# Tuning a minibinder against a Bradyrhizobium UTRA domain

The starting design was a 72-residue minibinder that could not be placed with confidence anywhere on its target, a UTRA domain-containing protein from Bradyrhizobium.

Target sequence: PPADRDRLGVKKANKVVAITCRHSADKVPFAVEDRLIDLSSVPDAATADFSREPPGSWLLHHVPWTEAEHTISAIVADDRAAEALAIAVGAPCLVIDRYTWRSARTITAVRLLYPGDSHRLVARFKGG

Starting binder: GKKRNVPAEVTVYSPYPHESLVEMAEAFAAYVYRMLYGPDVKINIEIKEVKIDKDPPHLTVKFRIREIDEND

A model of the two together, with the target as the first chain:
């Protein structure tokens, strides 16, 4: 089914754009994204239309990075997360935090929340 | 030791697979790689392919993961 995005807020201040997006399919939310974009590194983000293209996709197409740090964790949903994801307070969530840089300059920081009881990950590696 | 160059594949099962899940897949690939080969290794992760399928709904991302030198 097609997925929709609700842009819950965008703030531009002090060389940073702060974006909150809720991702939905068939009116069911499946992810919440809280993202910061460093305008000194990515000045074009100040005029980007994130209602037409998701911020993560936009950054992938417009800004190469050289280093990324990923953190995977689990939390229980607080009131904000529960409302945004249409899940119960206390329900499990998978959390992805990612920071990216280009040549030691910060590009973006993002936190993504997913309902933990409906998302599962499998990794397959081949040696060599 | 020798620097590795490893293919990896992550499947994300989700009722609503979407391109936003690519970042989750990448983070997981990095996480698992470091569990296998060391927590302090520097790596570059290149996305090679993204597919969305159903029955059950899922997104599959194929990666190439390369170890890099600190002074690359």
């Amino acid at each position: 089914p097609p997925a929709d995005r609700d842009r819950l807020g965008v703030k531009k201040a002090n060389k940073v754009v702060a974006i909150t997006c809720r991702h939905s399919a068939d009116k069911v939310p499946f992810a919440v994204e809280d993202r910061l974009i460093d305008l000194s590194s990515v000045p074009d983000a100040a005029t980007a239309d994130f209602s037409r293209e998701p911020p993560g996709s936009w950054l992938l197409h417009h800004v190469p990075w050289t280093e990324a740090e990923h953190t995977i964790s689990a939390i229980v949903a607080d009131d904000r997360a529960a409302e945004a994801l249409a899940i119960a307070v206390g329900a499990p969530c998978l959390v992805i935090d990612r920071y990216t840089w280009r040549s030691a300059r910060t590009i973006t920081a993002v936190r993504l929340l997913y309902p933990g009881d409906s998302h599962r990950l499998v990794a397959r590696f081949k040696g060599g | 030791g020798k620097k590795r160059n490893v293919p990896a594949e992550v499947t994300v099962y989700s009722p609503y697979p979407h391109e936003s899940l690519v970042e989750m897949a990448e983070a997981f690939a990095a996480y698992v790689y470091r569990m296998l080969y060391g927590p302090d290794v520097k790596i570059n992760i290149e996305i090679k392919e993204v597919k969305i399928d159903k029955d059950p709904p899922h997104l599959t991302v194929k990666f190439r993961i390369r170890e890099i030198d600190e002074n690359d």

All structures and binding effects described here were predicted, and none was measured. Each design added substitutions to the template, meaning the best binder up to that point, and was compared with it. Substitutions always refer to the binder.

## 1. S14T and L21H

With S14T in a loop and L21H in the first helix, the design came out far ahead in the prediction and became the template. The binder now had a defined pose. Its Thr14 hydrogen-bonded to the backbone of target Ser118 and rested on target His119. Its His21 lay against target Phe30 and Tyr114 and hydrogen-bonded to the same His119. Histidine offers both a flat ring and polar nitrogens, which plausibly suited this site, though the credit belonged to the pair.

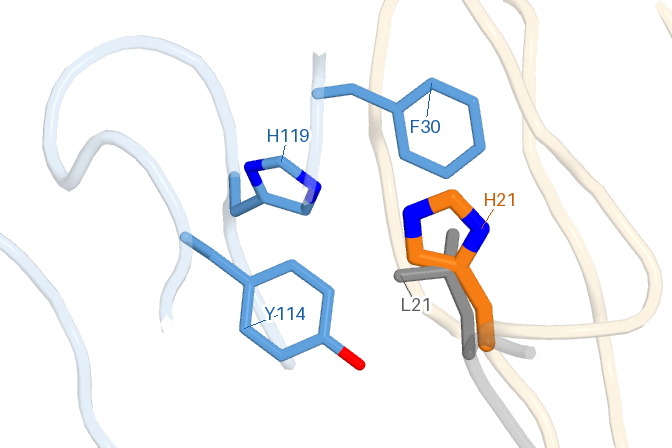
L21H beside target Phe30, Tyr114 and His119, with the old side chain in gray, the new one in orange and target residues in blue. Dashes in these pictures mark polar contacts in a single prediction; only those that persist from model to model count as bonds in the text.

## 2. Y16R and M24L

The loop substitution Y16R and the helix substitution M24L came out ahead in the prediction, and both were kept. Binder Arg16 retained the tyrosine's contacts with target Ala25 and Val28 but not Phe30. Met24 had touched target Tyr114, His119 and Leu121; Leu24 gave up His119 and reached Leu94 and Ile96. A branched side chain may have fitted this hydrophobic patch better, but it was not tested alone.

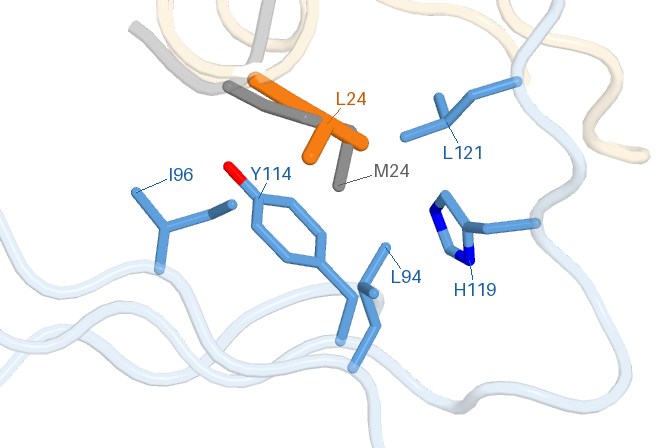
M24L among target Leu94, Ile96, Tyr114, His119 and Leu121.

## 3. T11W and P15N

Combining T11W in the first strand with P15N in the following loop put the design behind in the prediction. Binder Trp11 preserved the backbone hydrogen bond to target Val122 and added packing on Val122 and Arg124. However, Asn15 only grazed target Ser118, where proline had packed, and binder Thr14 lost a hydrogen bond to target His119. Losing proline's rigidity may have cost more than tryptophan supplied.

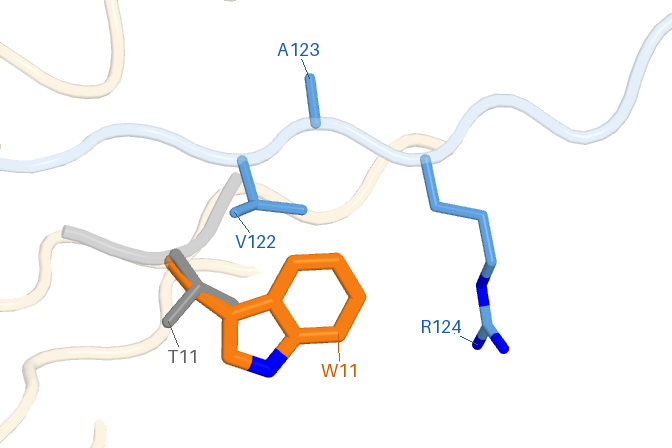
T11W alongside target Val122, Ala123 and Arg124.

## 4. V32F and K42H

V32F in the helix and K42H in a loop came out level in the prediction, so the template stayed. Binder Phe32 touched target Phe125, as valine had, while His42 replaced lysine's salt bridge to target Glu67 with a hydrogen bond. Binder Phe28 traded target Val122 and Ala123 for Leu94 and Ile96. The interface seemed to rearrange without a net benefit.

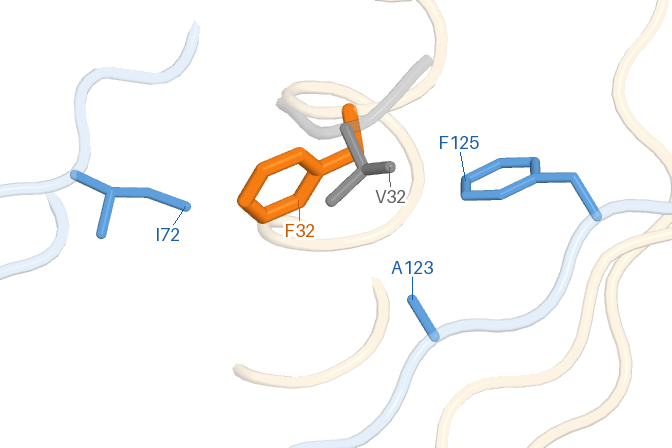
V32F near target Ile72, Ala123 and Phe125.

## 5. A27H and A30N

The helix substitutions A27H and A30N came out behind in the prediction. Binder position 27 still met target His70 and Ile96, and position 30 still met His70, so the contacts did not explain the loss. Larger polar side chains may have fitted less comfortably than alanine, and asparagine is also a poorer helix former.

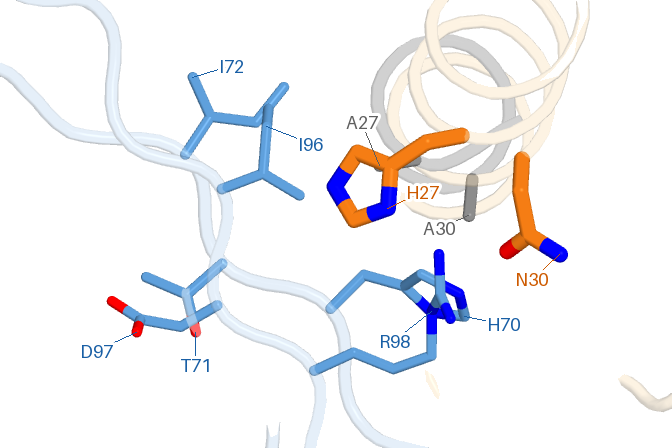
A27H and A30N near target His70, Ile72 and Ile96.

## 6. H21S and A27Y

H21S and A27Y, both in the helix, left the design far behind in the prediction, with no reliable pose. Serine lacks the ring that binder His21 had laid against target Phe30 and Tyr114. Tyrosine may also have crowded target His70 and Ile96, where Ala27 had sat. Either could have been responsible.

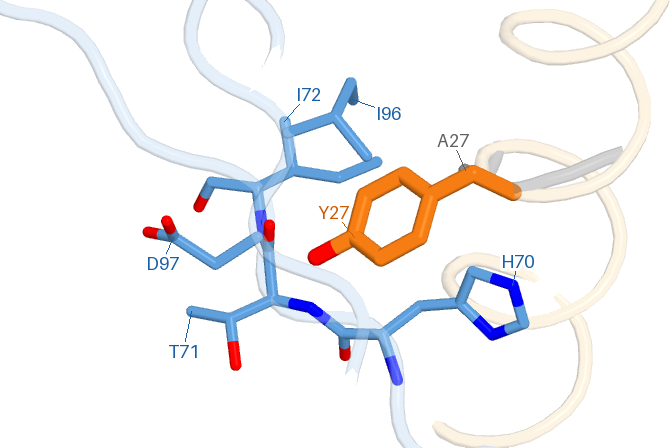
A27Y laid onto the earlier design's pose, near target His70, Ile72 and Ile96.

## 7. A27R and A29S

The design carrying A27R and A29S in the helix fell far behind in the prediction and could not be placed confidently. Binder Ala29 had only brushed target Phe125, whereas Ala27 had packed against His70 and Ile96. That made the long, charged arginine the likelier cause, in keeping with the other enlargements at 27, although none was isolated.

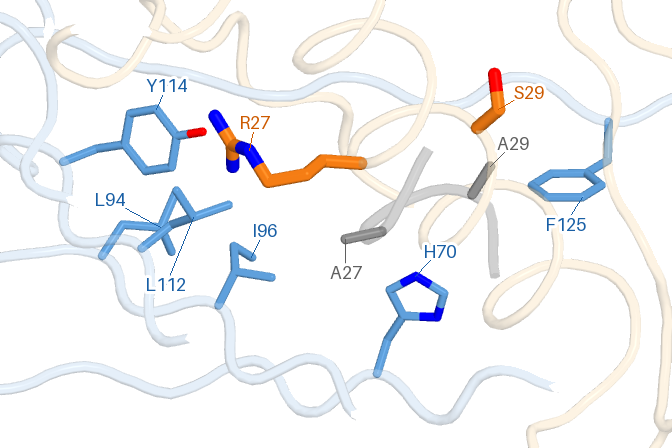
A27R and A29S laid onto the earlier design's pose, with target His70, Ile96 and Phe125.

## 8. V6F and E23D

With V6F in the first strand and E23D in the helix, the design came out behind in the prediction. Binder Val6 had skimmed target Phe125 and Lys126, and Phe6 skimmed only Lys126. Binder Glu23 had formed salt bridges to target Arg35 and Arg98 and packed on Leu112. Asp23 lost the bridges and made only glancing contact with target Leu112 and Tyr114, suggesting that the same charge on a shorter side chain lacked reach.

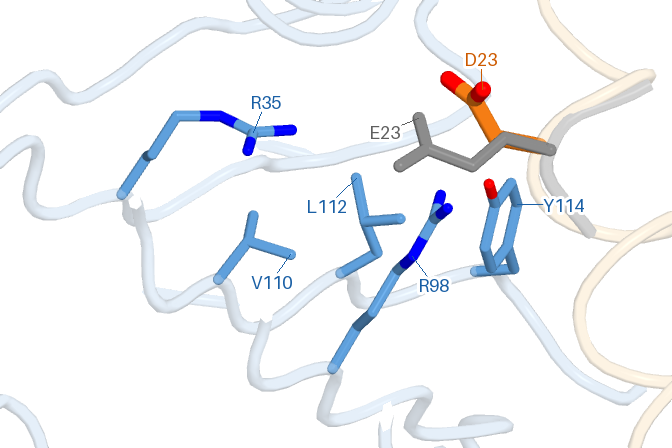
E23D near target Arg35, Arg98, Leu112 and Tyr114.

## 9. H21F and I65V

H21F in the helix and I65V in the third strand came out far behind in the prediction, and the pose became uncertain. Phenylalanine kept a ring at binder position 21 but could not reproduce the hydrogen bond to target His119, hinting that a ring alone was insufficient. Shortening binder Ile65, which had touched target Phe125, may also have contributed.

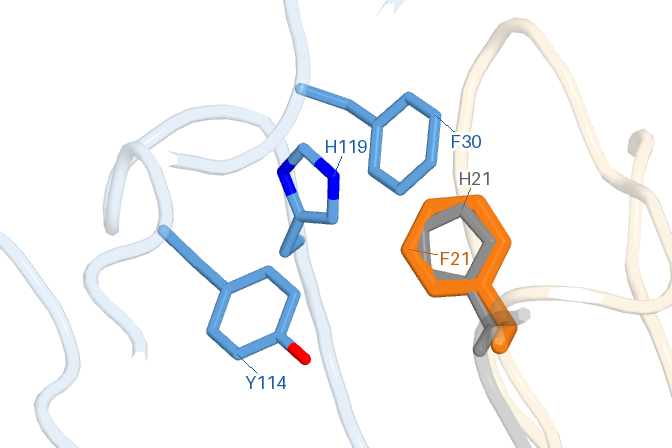
H21F beside target Phe30, Tyr114 and His119.

## 10. V12M and H21S

Pairing V12M in the first strand with H21S in the helix sent the design far behind in the prediction, without a dependable pose. Binder Val12 had packed on target Leu121, and methionine is more flexible and less inclined to form strands. Still, every replacement of binder His21 had coincided with losing the pose, which pointed toward the histidine.

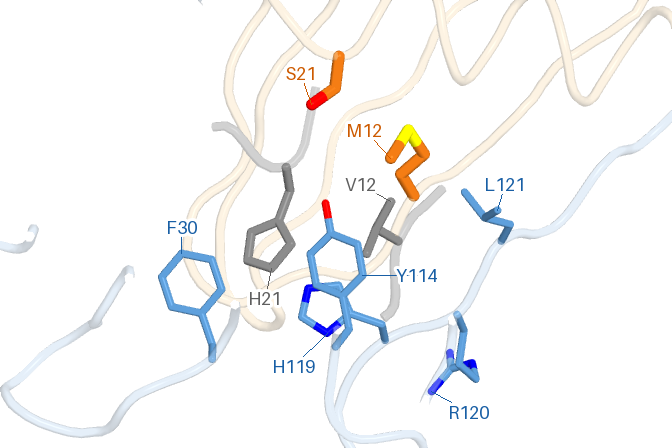
V12M and H21S near target Phe30, Tyr114, His119 and Leu121.

## 11. P7Q and L24Q

P7Q in the first strand and L24Q in the helix came out behind in the prediction. Binder Gln7 made a backbone hydrogen bond with target Lys126, where proline had packed. Gln24 hydrogen-bonded to target Tyr114 and His119 and kept Ile96 and Leu121, but lost Leu94. The pose shifted, and binder Thr14 lost its bond to the target Ser118 backbone. The new hydrogen bonds may not have repaid placing an amide in a hydrophobic patch.

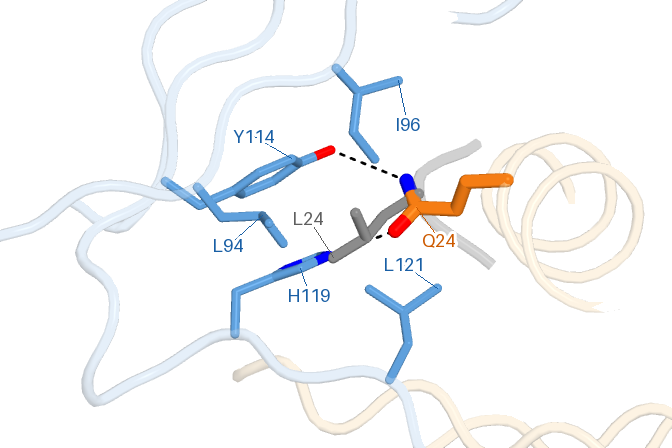
L24Q among target Leu94, Ile96, Tyr114, His119 and Leu121.

## 12. Y31V and I45Q

Y31V in the helix and I45Q in the second strand came out ahead in the prediction, giving a new template. Binder Tyr31 had packed on target Ile72, and the smaller Val31 met both His70 and Ile72. Elsewhere, binder His18 gained packing and a hydrogen bond with target Asp4, and binder Ser20 reached target Phe30. Valine may have let the helix settle better. Position 45 had no persistent target contact before or after, though an indirect effect remained possible.

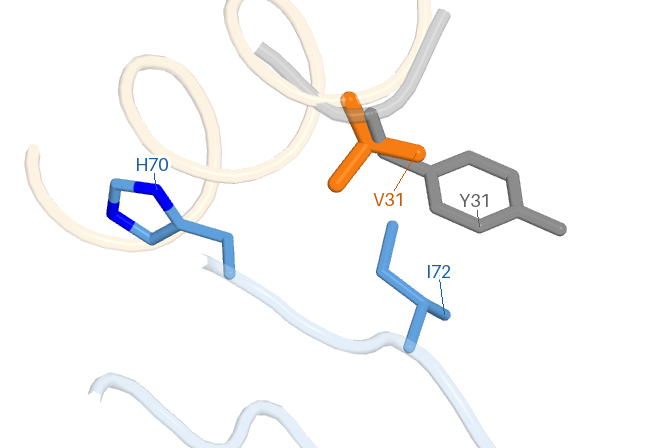
Y31V against target His70 and Ile72.

## 13. V10Q and V32Q

The strand substitution V10Q and the helix substitution V32Q came out far behind in the prediction. Binder Gln10 still touched target Ala123 and added a hydrogen bond to the Val122 backbone. Gln32 still touched target Phe125, while binder Ser20 lost target Phe30. These modest changes did not account for so large a drop; partly burying polar groups in place of valines may have been the cost.

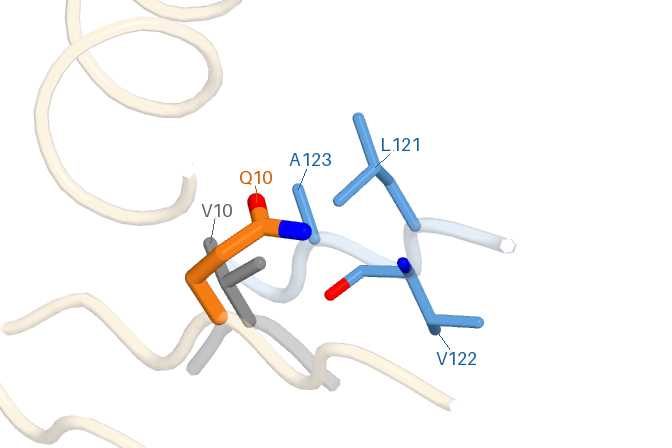
V10Q alongside target Leu121, Val122 and Ala123.

## 14. P15N and H18Y

The loop substitutions P15N and H18Y left the design far behind in the prediction, with its placement unresolved. Binder Pro15 had rested on target Ser118. His18 had hydrogen-bonded to target Asp4 and packed on Asp4, Ala25 and Phe30, a spot where tyrosine may have been too long. P15N had also appeared in design 3, so both substitutions were suspect.

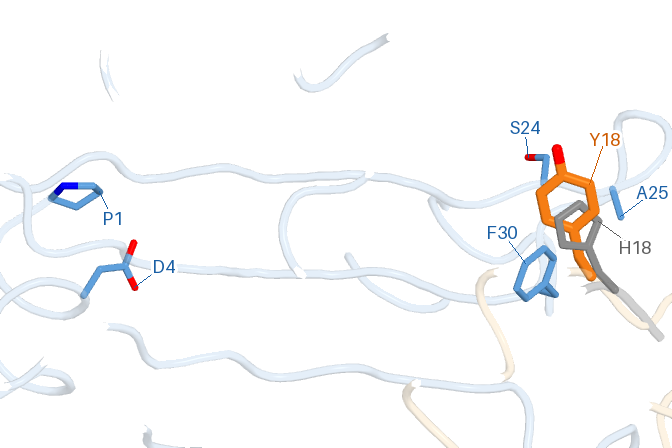
H18Y near target Asp4, Ala25 and Phe30.

## 15. R16N and E23G

R16N in the loop and E23G in the helix came out behind in the prediction. Binder Arg16 had packed on target Val28, whereas Asn16 only brushed Ala25, Asp26 and Val28. In this template, binder Glu23 sat near the like-charged target Glu33. Glycine removed that repulsion but made no lasting contact and may have loosened the helix. The contacts from binder His18 to target Asp4 and from binder Ser20 to target Phe30 also disappeared.

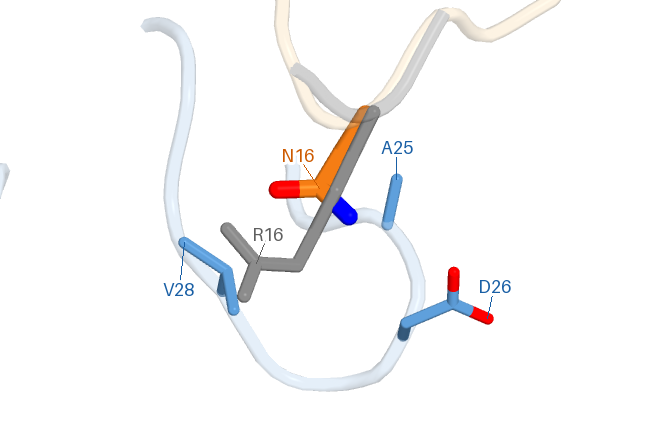
R16N near target Ala25, Asp26 and Val28.

## 16. A8L and E23M

With A8L in the first strand and E23M in the helix, the design came out about even in the prediction and was not adopted. Binder Met23 removed the charge near target Glu33 and packed on Leu112. Leu8, however, only grazed target Ala123, Arg124 and Phe125, whereas alanine had packed on Phe125. Binder Tyr33 and Ile65 also lost that phenylalanine. A gain at one position may have offset a loss at the other.

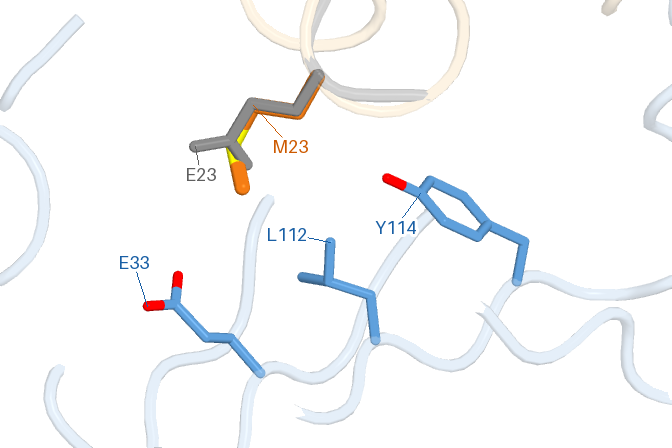
E23M near target Glu33, Leu112 and Tyr114.

## 17. A8D and L24V

A8D in the first strand and L24V in the helix came out far behind in the prediction, and no trustworthy pose remained. Aspartate introduced a charge where binder Ala8 had met target Phe125. Valine shortened the side chain with which binder Leu24 had spanned target Leu94, Ile96, Tyr114 and Leu121. Either could have disrupted the hydrophobic packing.

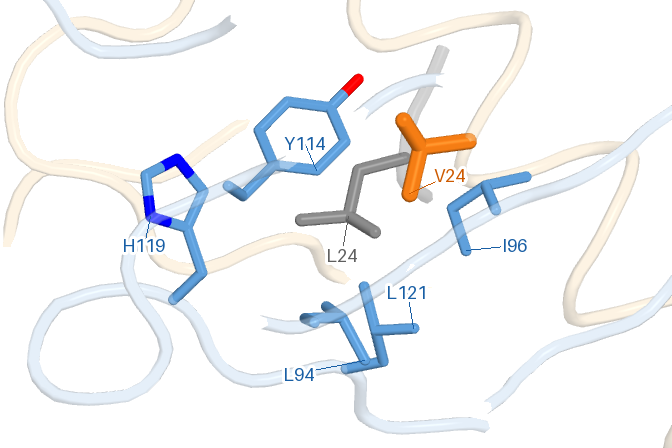
L24V among target Leu94, Ile96, Tyr114, His119 and Leu121.

## What this target wants from a binder

Design 12 was the best overall, carrying S14T, Y16R, L21H, M24L, Y31V and I45Q. It came out far ahead of the start in the prediction, with a confidently modelled interface.

Final binder: GKKRNVPAEVTVYTPRPHESHVELAEAFAAVVYRMLYGPDVKINQEIKEVKIDKDPPHLTVKFRIREIDEND

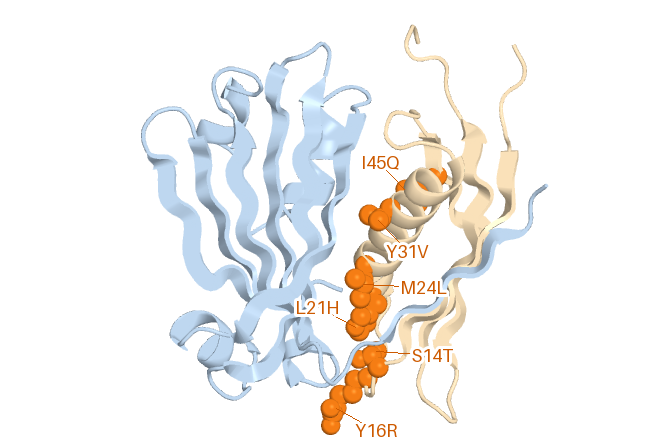
The final complex, with the target in pale blue, the binder in pale orange and side chains that differ from the start as orange spheres.

The predictions favored a binder strand paired with the target's strand, through backbone hydrogen bonds from binder Pro7, Glu9, Thr11 and Tyr13 to target Lys126, Arg124, Val122 and Arg120, respectively. Between these, compact nonpolar side chains at binder positions 8, 10 and 12 met target Phe125, Ala123 and Leu121.

In the following loop and the start of the helix, they favored binder Thr14 and His21 hydrogen-bonding to target His119, Pro15 resting on target Ser118, and His18 reaching target Asp4. Both binder histidines also packed on target Phe30.

Along the helix, the favored pattern was hydrophobic and closely sized. Binder Leu24 covered the patch around target Leu94 and Ile96, and Phe28 met target Ile72 and Leu121 through Ala123. Small residues at binder positions 27, 30 and 31 faced target His70, while Val32, Tyr33 and Leu36 joined Ile65 around target Phe125. Binder Lys42 added a salt bridge to target Glu67, though a design without it came out level.

The predictions disfavored designs that replaced binder His21 or Pro15, enlarged Ala27, shortened Leu24 or Glu23, or put polar side chains at 8, 10, 24 or 32. Because substitutions always came in pairs, these preferences remained inferences, best supported at positions 21 and 27, where different replacements pointed the same way.